Recognition of a MarR-type helix-turn-helix protein by a minibinder

A lone tyrosine, the only aromatic residue of the site, stood near one end of a helical surface of alanines, leucines and charged side chains. The surface belonged to a bacterial HTH marR-type domain-containing protein, and the binder was a 74-residue minibinder. All structures and binding effects here were model predictions, and experiments might show otherwise.

Target sequence: MLTDDARYRILKTLQSRPGISQRELARELGISLGKVNYCLKALIDKGTIKAKNFSKSEHKTGYLYVLTPSGLEDKARITARFLKRKVEEYEALKLEIEEIQKELGA

Starting binder: GREERRRALRRMLAYMEAALERGERVDFRYHVDFLLDFLDARDEDDDDDDEDIIEDVRLANEFLDVLIELIEAQ

Co-folded model of the target and the binder:
Amino acid sequence: MLTDDARYRILKTLQSRPGISQRELARELGISLGKVNYCLKALIDKGTIKAKNFSKSEHKTGYLYVLTPSGLEDKARITARFLKRKVEEYEALKLEIEEIQKELGA
Amino acid sequence: GREERRRALRRMLAYMEAALERGERVDFRYHVDFLLDFLDARDEDDDDDDEDIIEDVRLANEFLDVLIELIEAQ
Repeated sequence: MLTDDARYRILKTLQSRPGISQRELARELGISLGKVNYCLKALIDKGTIKAKNFSKSEHKTGYLYVLTPSGLEDKARITARFLKRKVEEYEALKLEIEEIQKELGA
Repeated sequence: GREERRRALRRMLAYMEAALERGERVDFRYHVDFLLDFLDARDEDDDDDDEDIIEDVRLANEFLDVLIELIEAQ
């Protein structure tokens, strides 16, 4: 259900902004708040991230989402798969341009 | 084991760094697959703790950085 692209974007965002609200994360991903909650629960259940309560000040508390060591490994693996797809897309595009050039007699 | 896999990854990383420095081409698909194999490899004798996983991730991220630089230089 959760795609590599979505997992990558979630993990990348949490690594750089561990205190991001679920509402803001939903905005960044372009999906519903309910879907974000589901995705975060799935990642917590898998052991990819942990959610921690912390005090920002005497009057504010927040949630931190922290990637576990296995979550960091997952992120690296997903990043490599994402790059593999981009390399494949680049090569396919290059071939298409060569085909167009041949059709024009270049 | 883990040490042998790290040595292999470091050798490939050094190869890519030399190629980048000399402006040479590499097979991007081959190198991405090599990295994926490194990340997916497990040895029954490996004594995995958090520090080992984190070091492997550090090496993998360094590999990715150099590979991306090579792609951009094309």

The binder met the site mainly with its second and third helices. Each mutant carried replacements in the best binder so far, the parent sequence, and was compared with it.

1. L36H and I68M changed the binder's L36, which lay against target A80 and R81, and its I68, which touched target L83. Predicted affinity went down. Histidine hydrogen-bonded to the A80 backbone and methionine kept L83, but binder L64 lost A80. The ring may have crowded its neighbours, though neither replacement was tested alone.

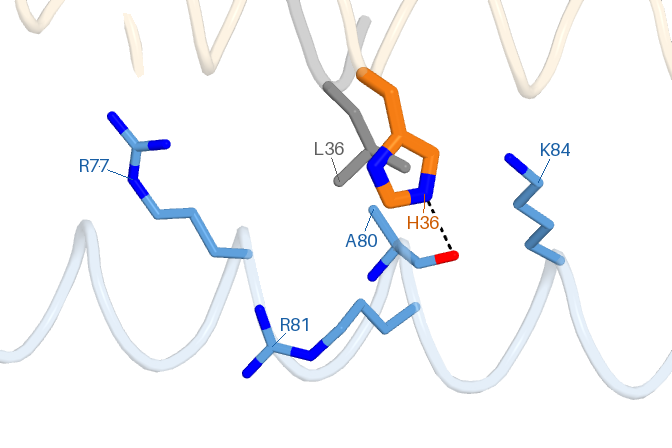
L36H near target A80, R81 and K84, with the old side chain gray, the new one orange and target residues blue. The close-ups each come from a single predicted structure, whose polar contacts are dashed; the text goes by what most predictions agree on, which may be fewer bonds.

2. L36Y changed only the leucine over target A80 and R81. In the model, it made the binder far less sticky, and no reliable complex emerged. A large, rigid ring probably could not fit so close to the target helix.

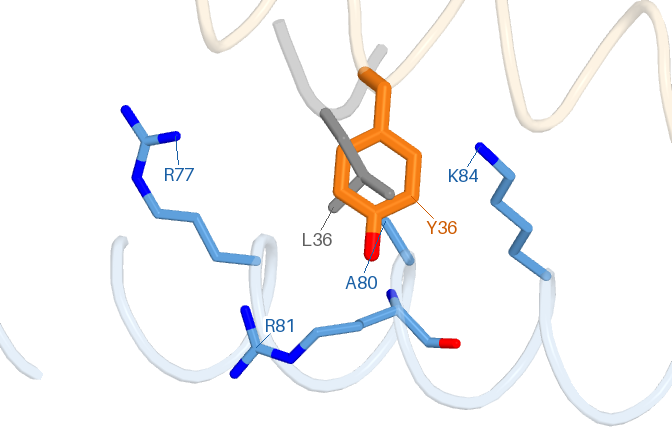
L36Y beside target R77, A80, R81 and K84.

3. L39I, D40R and N61D were combined. Binder L39 had rested on target A76 and R77, with a backbone hydrogen bond to R77; D40 had formed a salt bridge with R77, and N61 had grazed A76. The predicted result was a large loss, with no dependable binding arrangement. An arginine facing R77 plausibly turned attraction into repulsion, although the other replacements may have contributed.

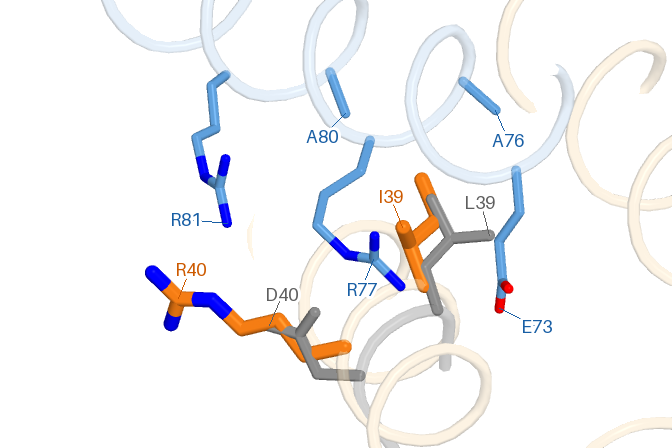
L39I and D40R overlaid on the parent's pose, near target A76, R77 and R81.

4. L39N, L67A and I71L altered the leucine on target A76 and R77, a leucine on L83, and an isoleucine that brushed L83 and V87. The changes seemed to hurt predicted binding badly, leaving the binder's placement uncertain. Removing nonpolar surface from both helices at once was a possible cause.

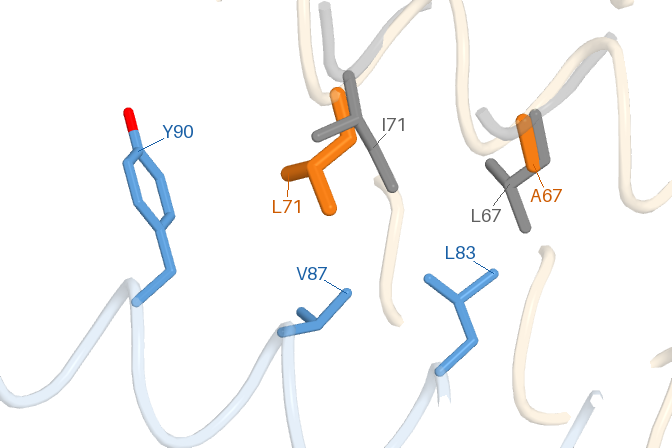
I71L and L67A overlaid on the parent's pose, near target L83, V87 and Y90.

5. L39F, V57I and A60G replaced binder residues that touched, respectively, target A76 and R77, L72 and E73, and the edge of A76. Predicted affinity fell steeply, and no convincing complex formed. The larger side chains may have crowded the interface, while glycine may have loosened the third helix.

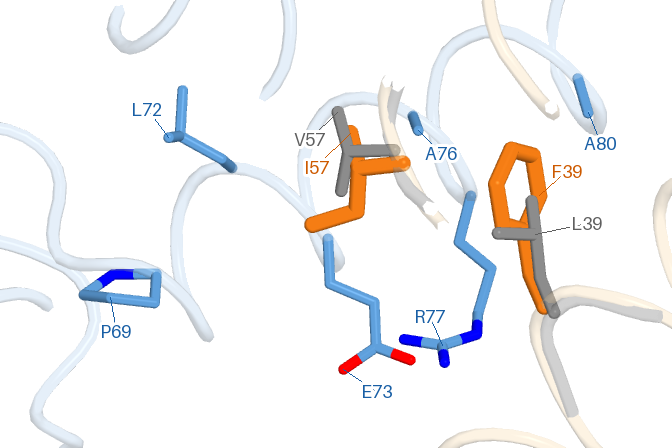
L39F and V57I overlaid on the parent's pose, near target L72, E73, A76 and R77.

6. D33N and I71M changed an aspartate paired with target K84 and the isoleucine that just reached L83 and V87. The modelled binder became stickier, and this mutant became the parent sequence. N33 held K84 by a hydrogen bond, M71 lay against V87 and Y90, and binder R29 gained a salt bridge to target E88. Methionine's reach probably helped cover the tyrosine end of the site, but its share could not be separated from asparagine's.

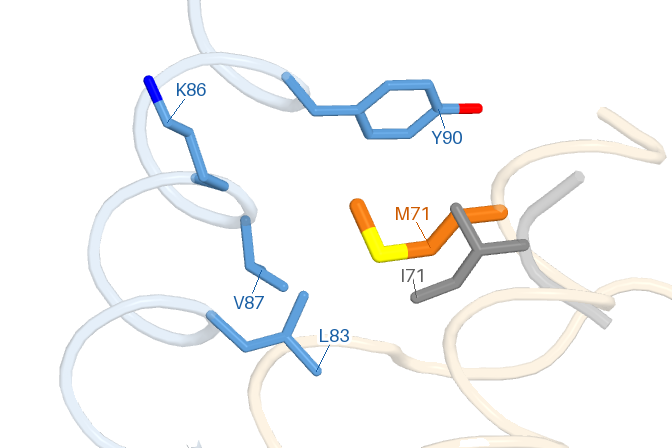
I71M beside target L83, V87 and Y90.

7. L67M replaced a binder leucine touching target L83. The prediction was essentially no change, and the parent sequence stayed. Methionine also touched L83, suggesting that either nonpolar side chain could serve.

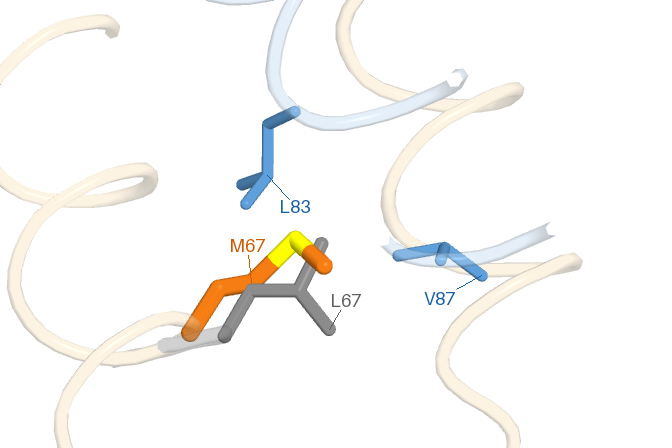
L67M beside target L83 and V87.

8. L64M changed the binder leucine lying across target T79, A80 and L83. It seemed to help predicted binding and was carried forward. Methionine kept the same partners, while binder V32 gained target V87 and binder L67 drew away from L83. A flexible, unbranched chain may have let the helices settle together more closely.

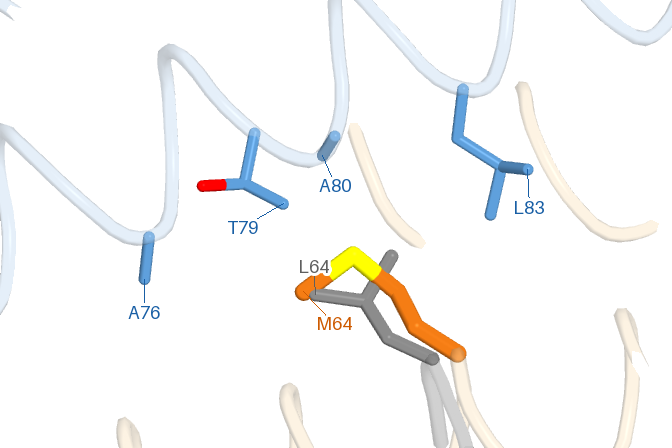
L64M beside target T79, A80 and L83.

9. R42E, I53M and L67N came together. Binder R42 had paired with target E73 while lying near R77, I53 had touched P69 and E73, and L67 had skimmed L83. Predicted affinity dropped sharply, with no trustworthy pose. Glutamate may have repelled E73, and asparagine would have suited the nonpolar L83 poorly, but blame could not be apportioned.

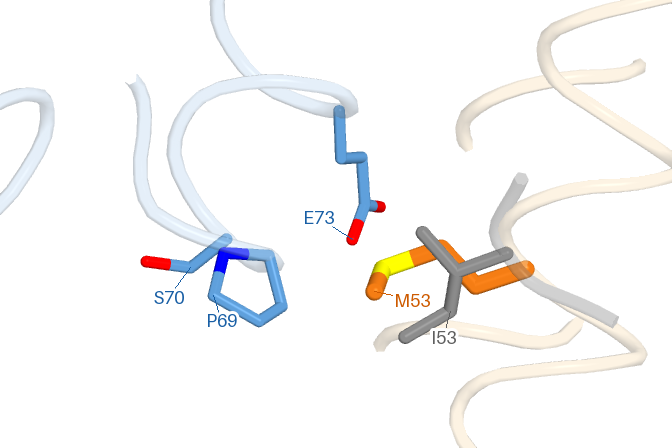
I53M beside target P69, S70 and E73.

10. L39I and M64L changed the leucine on target R77 and the methionine on T79, A80 and L83. The modelled binder became less sticky. I39 lacked the backbone hydrogen bond to R77, L64 lost L83, and binder M71 lost target Y90. Reversing the earlier gain at position 64 probably accounted for part of the decline.

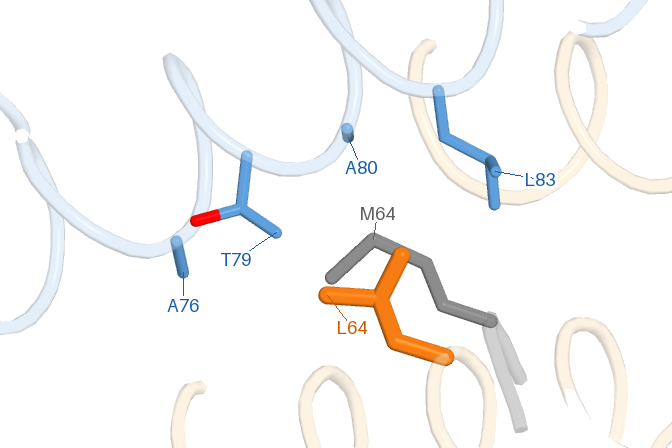
M64L beside target T79, A80 and L83.

11. L36V, D40E and E62Q changed the leucine on target A80, R81 and K84, the aspartate paired with R77, and a glutamate with no lasting target contact. The prediction was a gain, and all three entered the parent sequence. V36 kept A80 and K84, while E40 lay along R77 and formed a salt bridge with R81. Binder R2 also paired with target E73, and binder V57 reached A76. The smaller valine may have eased the approach while the longer acid engaged both arginines, though no replacement was isolated.

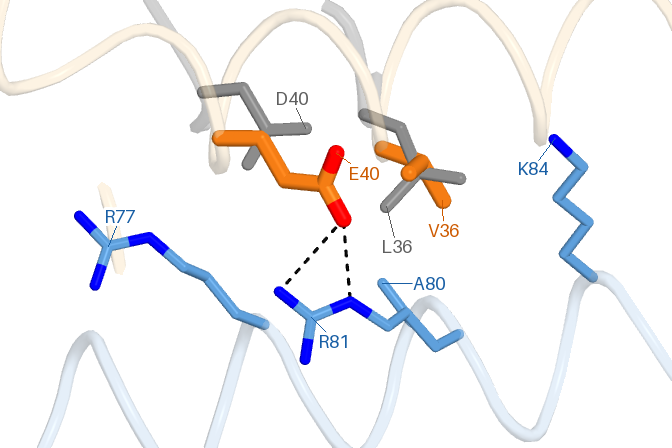
L36V and D40E beside target R77, A80, R81 and K84.

12. N33W and I54W replaced the asparagine hydrogen-bonded to target K84 and an isoleucine on P69. They seemed to hurt predicted binding severely, and the binder found no reliable position. Either tryptophan may have been too bulky for its place.

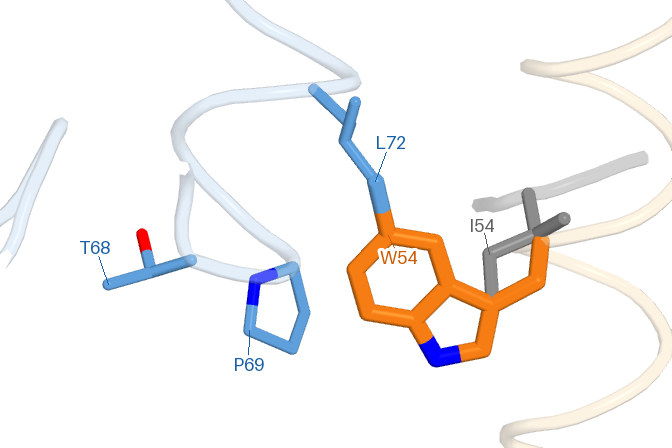
I54W beside target T68, P69 and L72.

13. L39N, now alone, replaced the leucine on target A76 and R77. Predicted affinity went down. Asparagine retained the backbone hydrogen bond to R77 and added one to the A76 backbone, while binder R2 lost target E73. The new bond apparently did not repay the loss of nonpolar cover over A76 and the cost of stripping water from an amide.

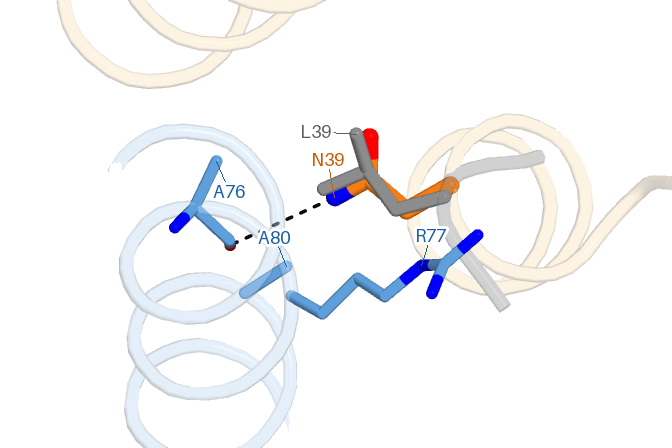
L39N beside target A76, R77 and A80.

14. V57M and M64F changed the valine on target L72, E73 and A76 and the methionine on T79, A80 and L83. The modelled binder became much less sticky. F64 kept those partners, but M57 lost A76, and the salt bridges from binder R2 to E73 and binder E40 to R81 disappeared. Added bulk may have shifted the binder along the site.

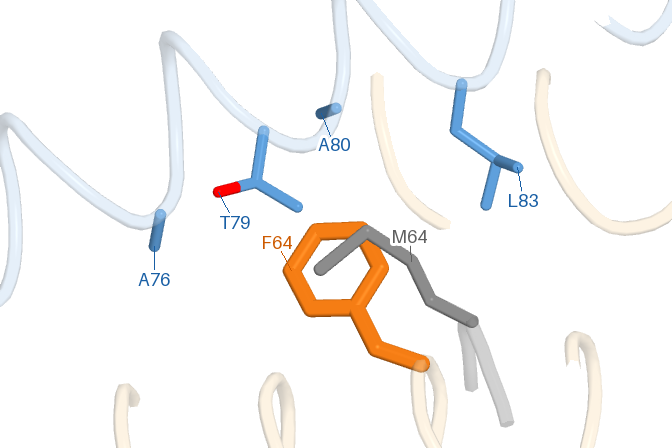
M64F beside target T79, A80 and L83.

15. V32I and L67I replaced a valine on target L83, K84 and V87 and a leucine at the fringe of L83. The prediction was about level, so neither was kept. I32 preserved the valine's contacts and I67 settled against L83, suggesting room for modest nonpolar variation.

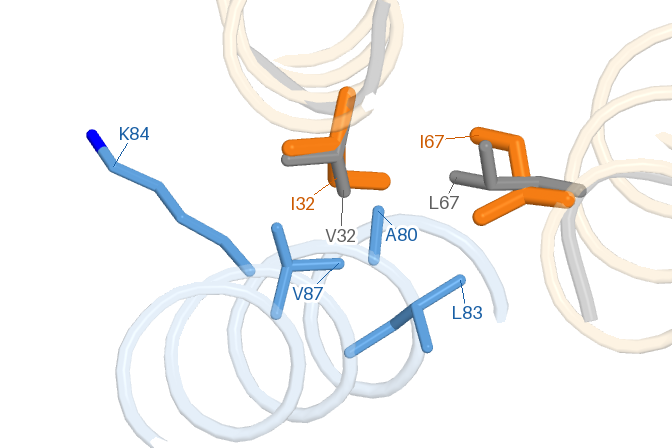
V32I and L67I beside target L83, K84 and V87.

16. E40D and M64I changed the glutamate engaging target R77 and R81 and the methionine on T79, A80 and L83. The pair seemed to hurt predicted binding. D40 formed salt bridges with both arginines, but I64 lost A80. Isoleucine, branched close to the backbone, may have fitted less well, although the shorter acid could also have mattered.

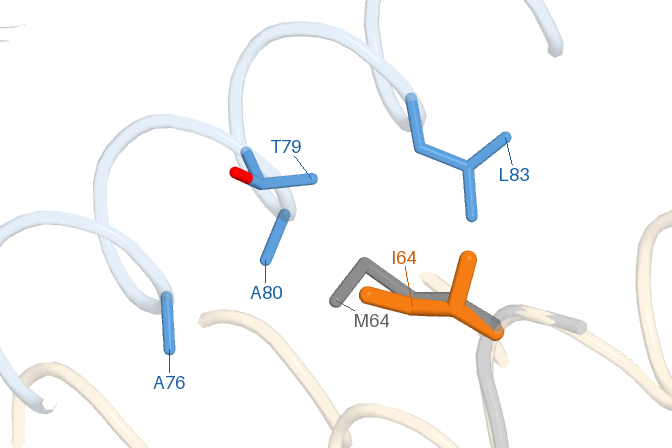
M64I beside target A76, T79, A80 and L83.

17. R29K, V32I and I53F altered binder residues touching, respectively, target E91, the patch of L83, K84 and V87, and P69 and E73. Predicted affinity fell greatly, and the complex was left unresolved. Since V32I had been tolerated alongside L67I, suspicion fell on the lysine or the bulky phenylalanine.

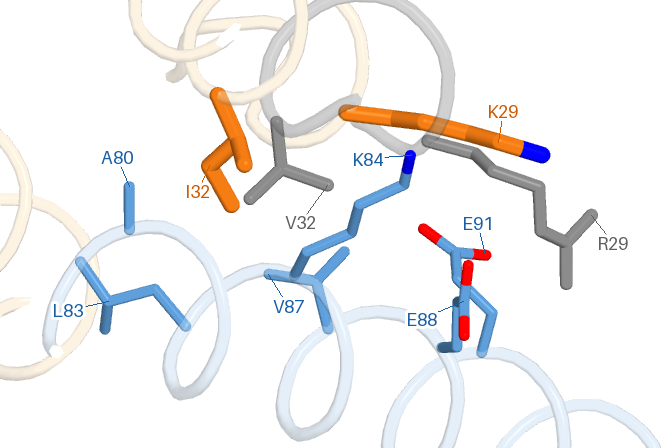
V32I and R29K beside target L83, K84, V87 and E91.

18. R25Q, R29L and I53L changed a loop arginine near the like-charged target K94, the arginine on E91, and the isoleucine on P69 and E73. The modelled binder became less sticky. Q25 left K94, L29 moved to V87 and E88, and L53 kept its partners. Binder R2 and E40 lost their salt bridges to E73 and R81, which may have outweighed the relief of repulsion.

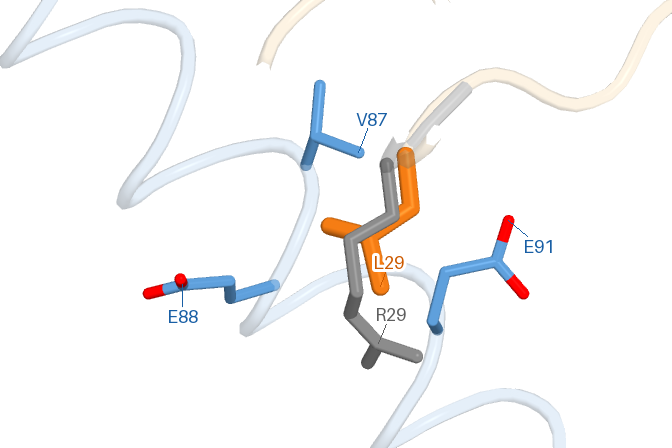
R29L beside target V87, E88 and E91.

19. L39I and M64I replaced the leucine on target A76 and R77 and the methionine on T79, A80 and L83. The prediction was a loss. I39 kept R77 but gave up A76, and I64 gave up A80. Both isoleucines thus missed a small alanine, suggesting that their shape suited this stretch poorly.

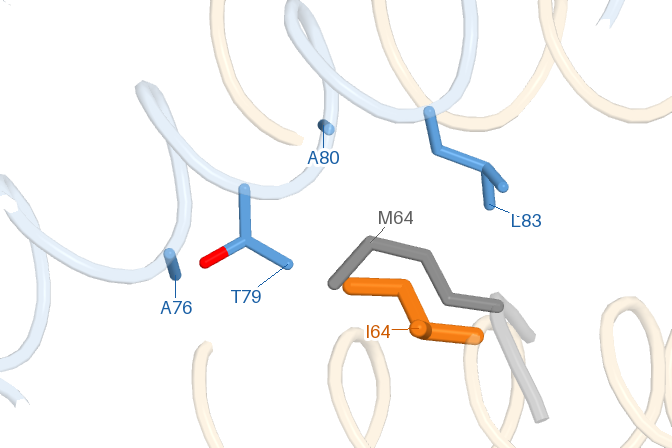
M64I beside target T79, A80 and L83.

The best design was mutant 11, which carried D33N, L36V, D40E, E62Q, L64M and I71M. It was predicted to bind far better than the starting binder, with a confidently modelled interface.

Final binder: GREERRRALRRMLAYMEAALERGERVDFRYHVNFLVDFLEARDEDDDDDDEDIIEDVRLANQFMDVLIELMEAQ

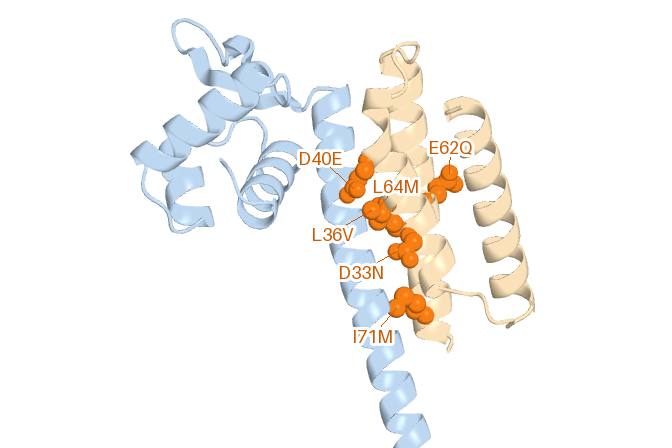
The final complex, with the target pale blue, the binder pale orange and side chains differing from the start as orange spheres.

The predictions favored close nonpolar cover of the target's A76, A80, L83 and V87. On the binder, this meant leucine at 39, flexible methionine at 64, and small aliphatic residues at 32, 36 and 57. Methionine at 71 extended the cover to target Y90, isoleucines at 53 and 54 met P69, and position 67 tolerated several aliphatic residues. Around this core, the favored design offered an acid at 40 to target R77 and R81, arginines at 2 and 42 to E73, and a hydrogen-bonding group at 33 to K84. The predictions disfavored tyrosine at 36 and asparagine at 39. Less certainly, because the replacements came in groups, they also disfavored other new aromatic rings, isoleucine at 39 or 64, and charge reversal at 40 or 42.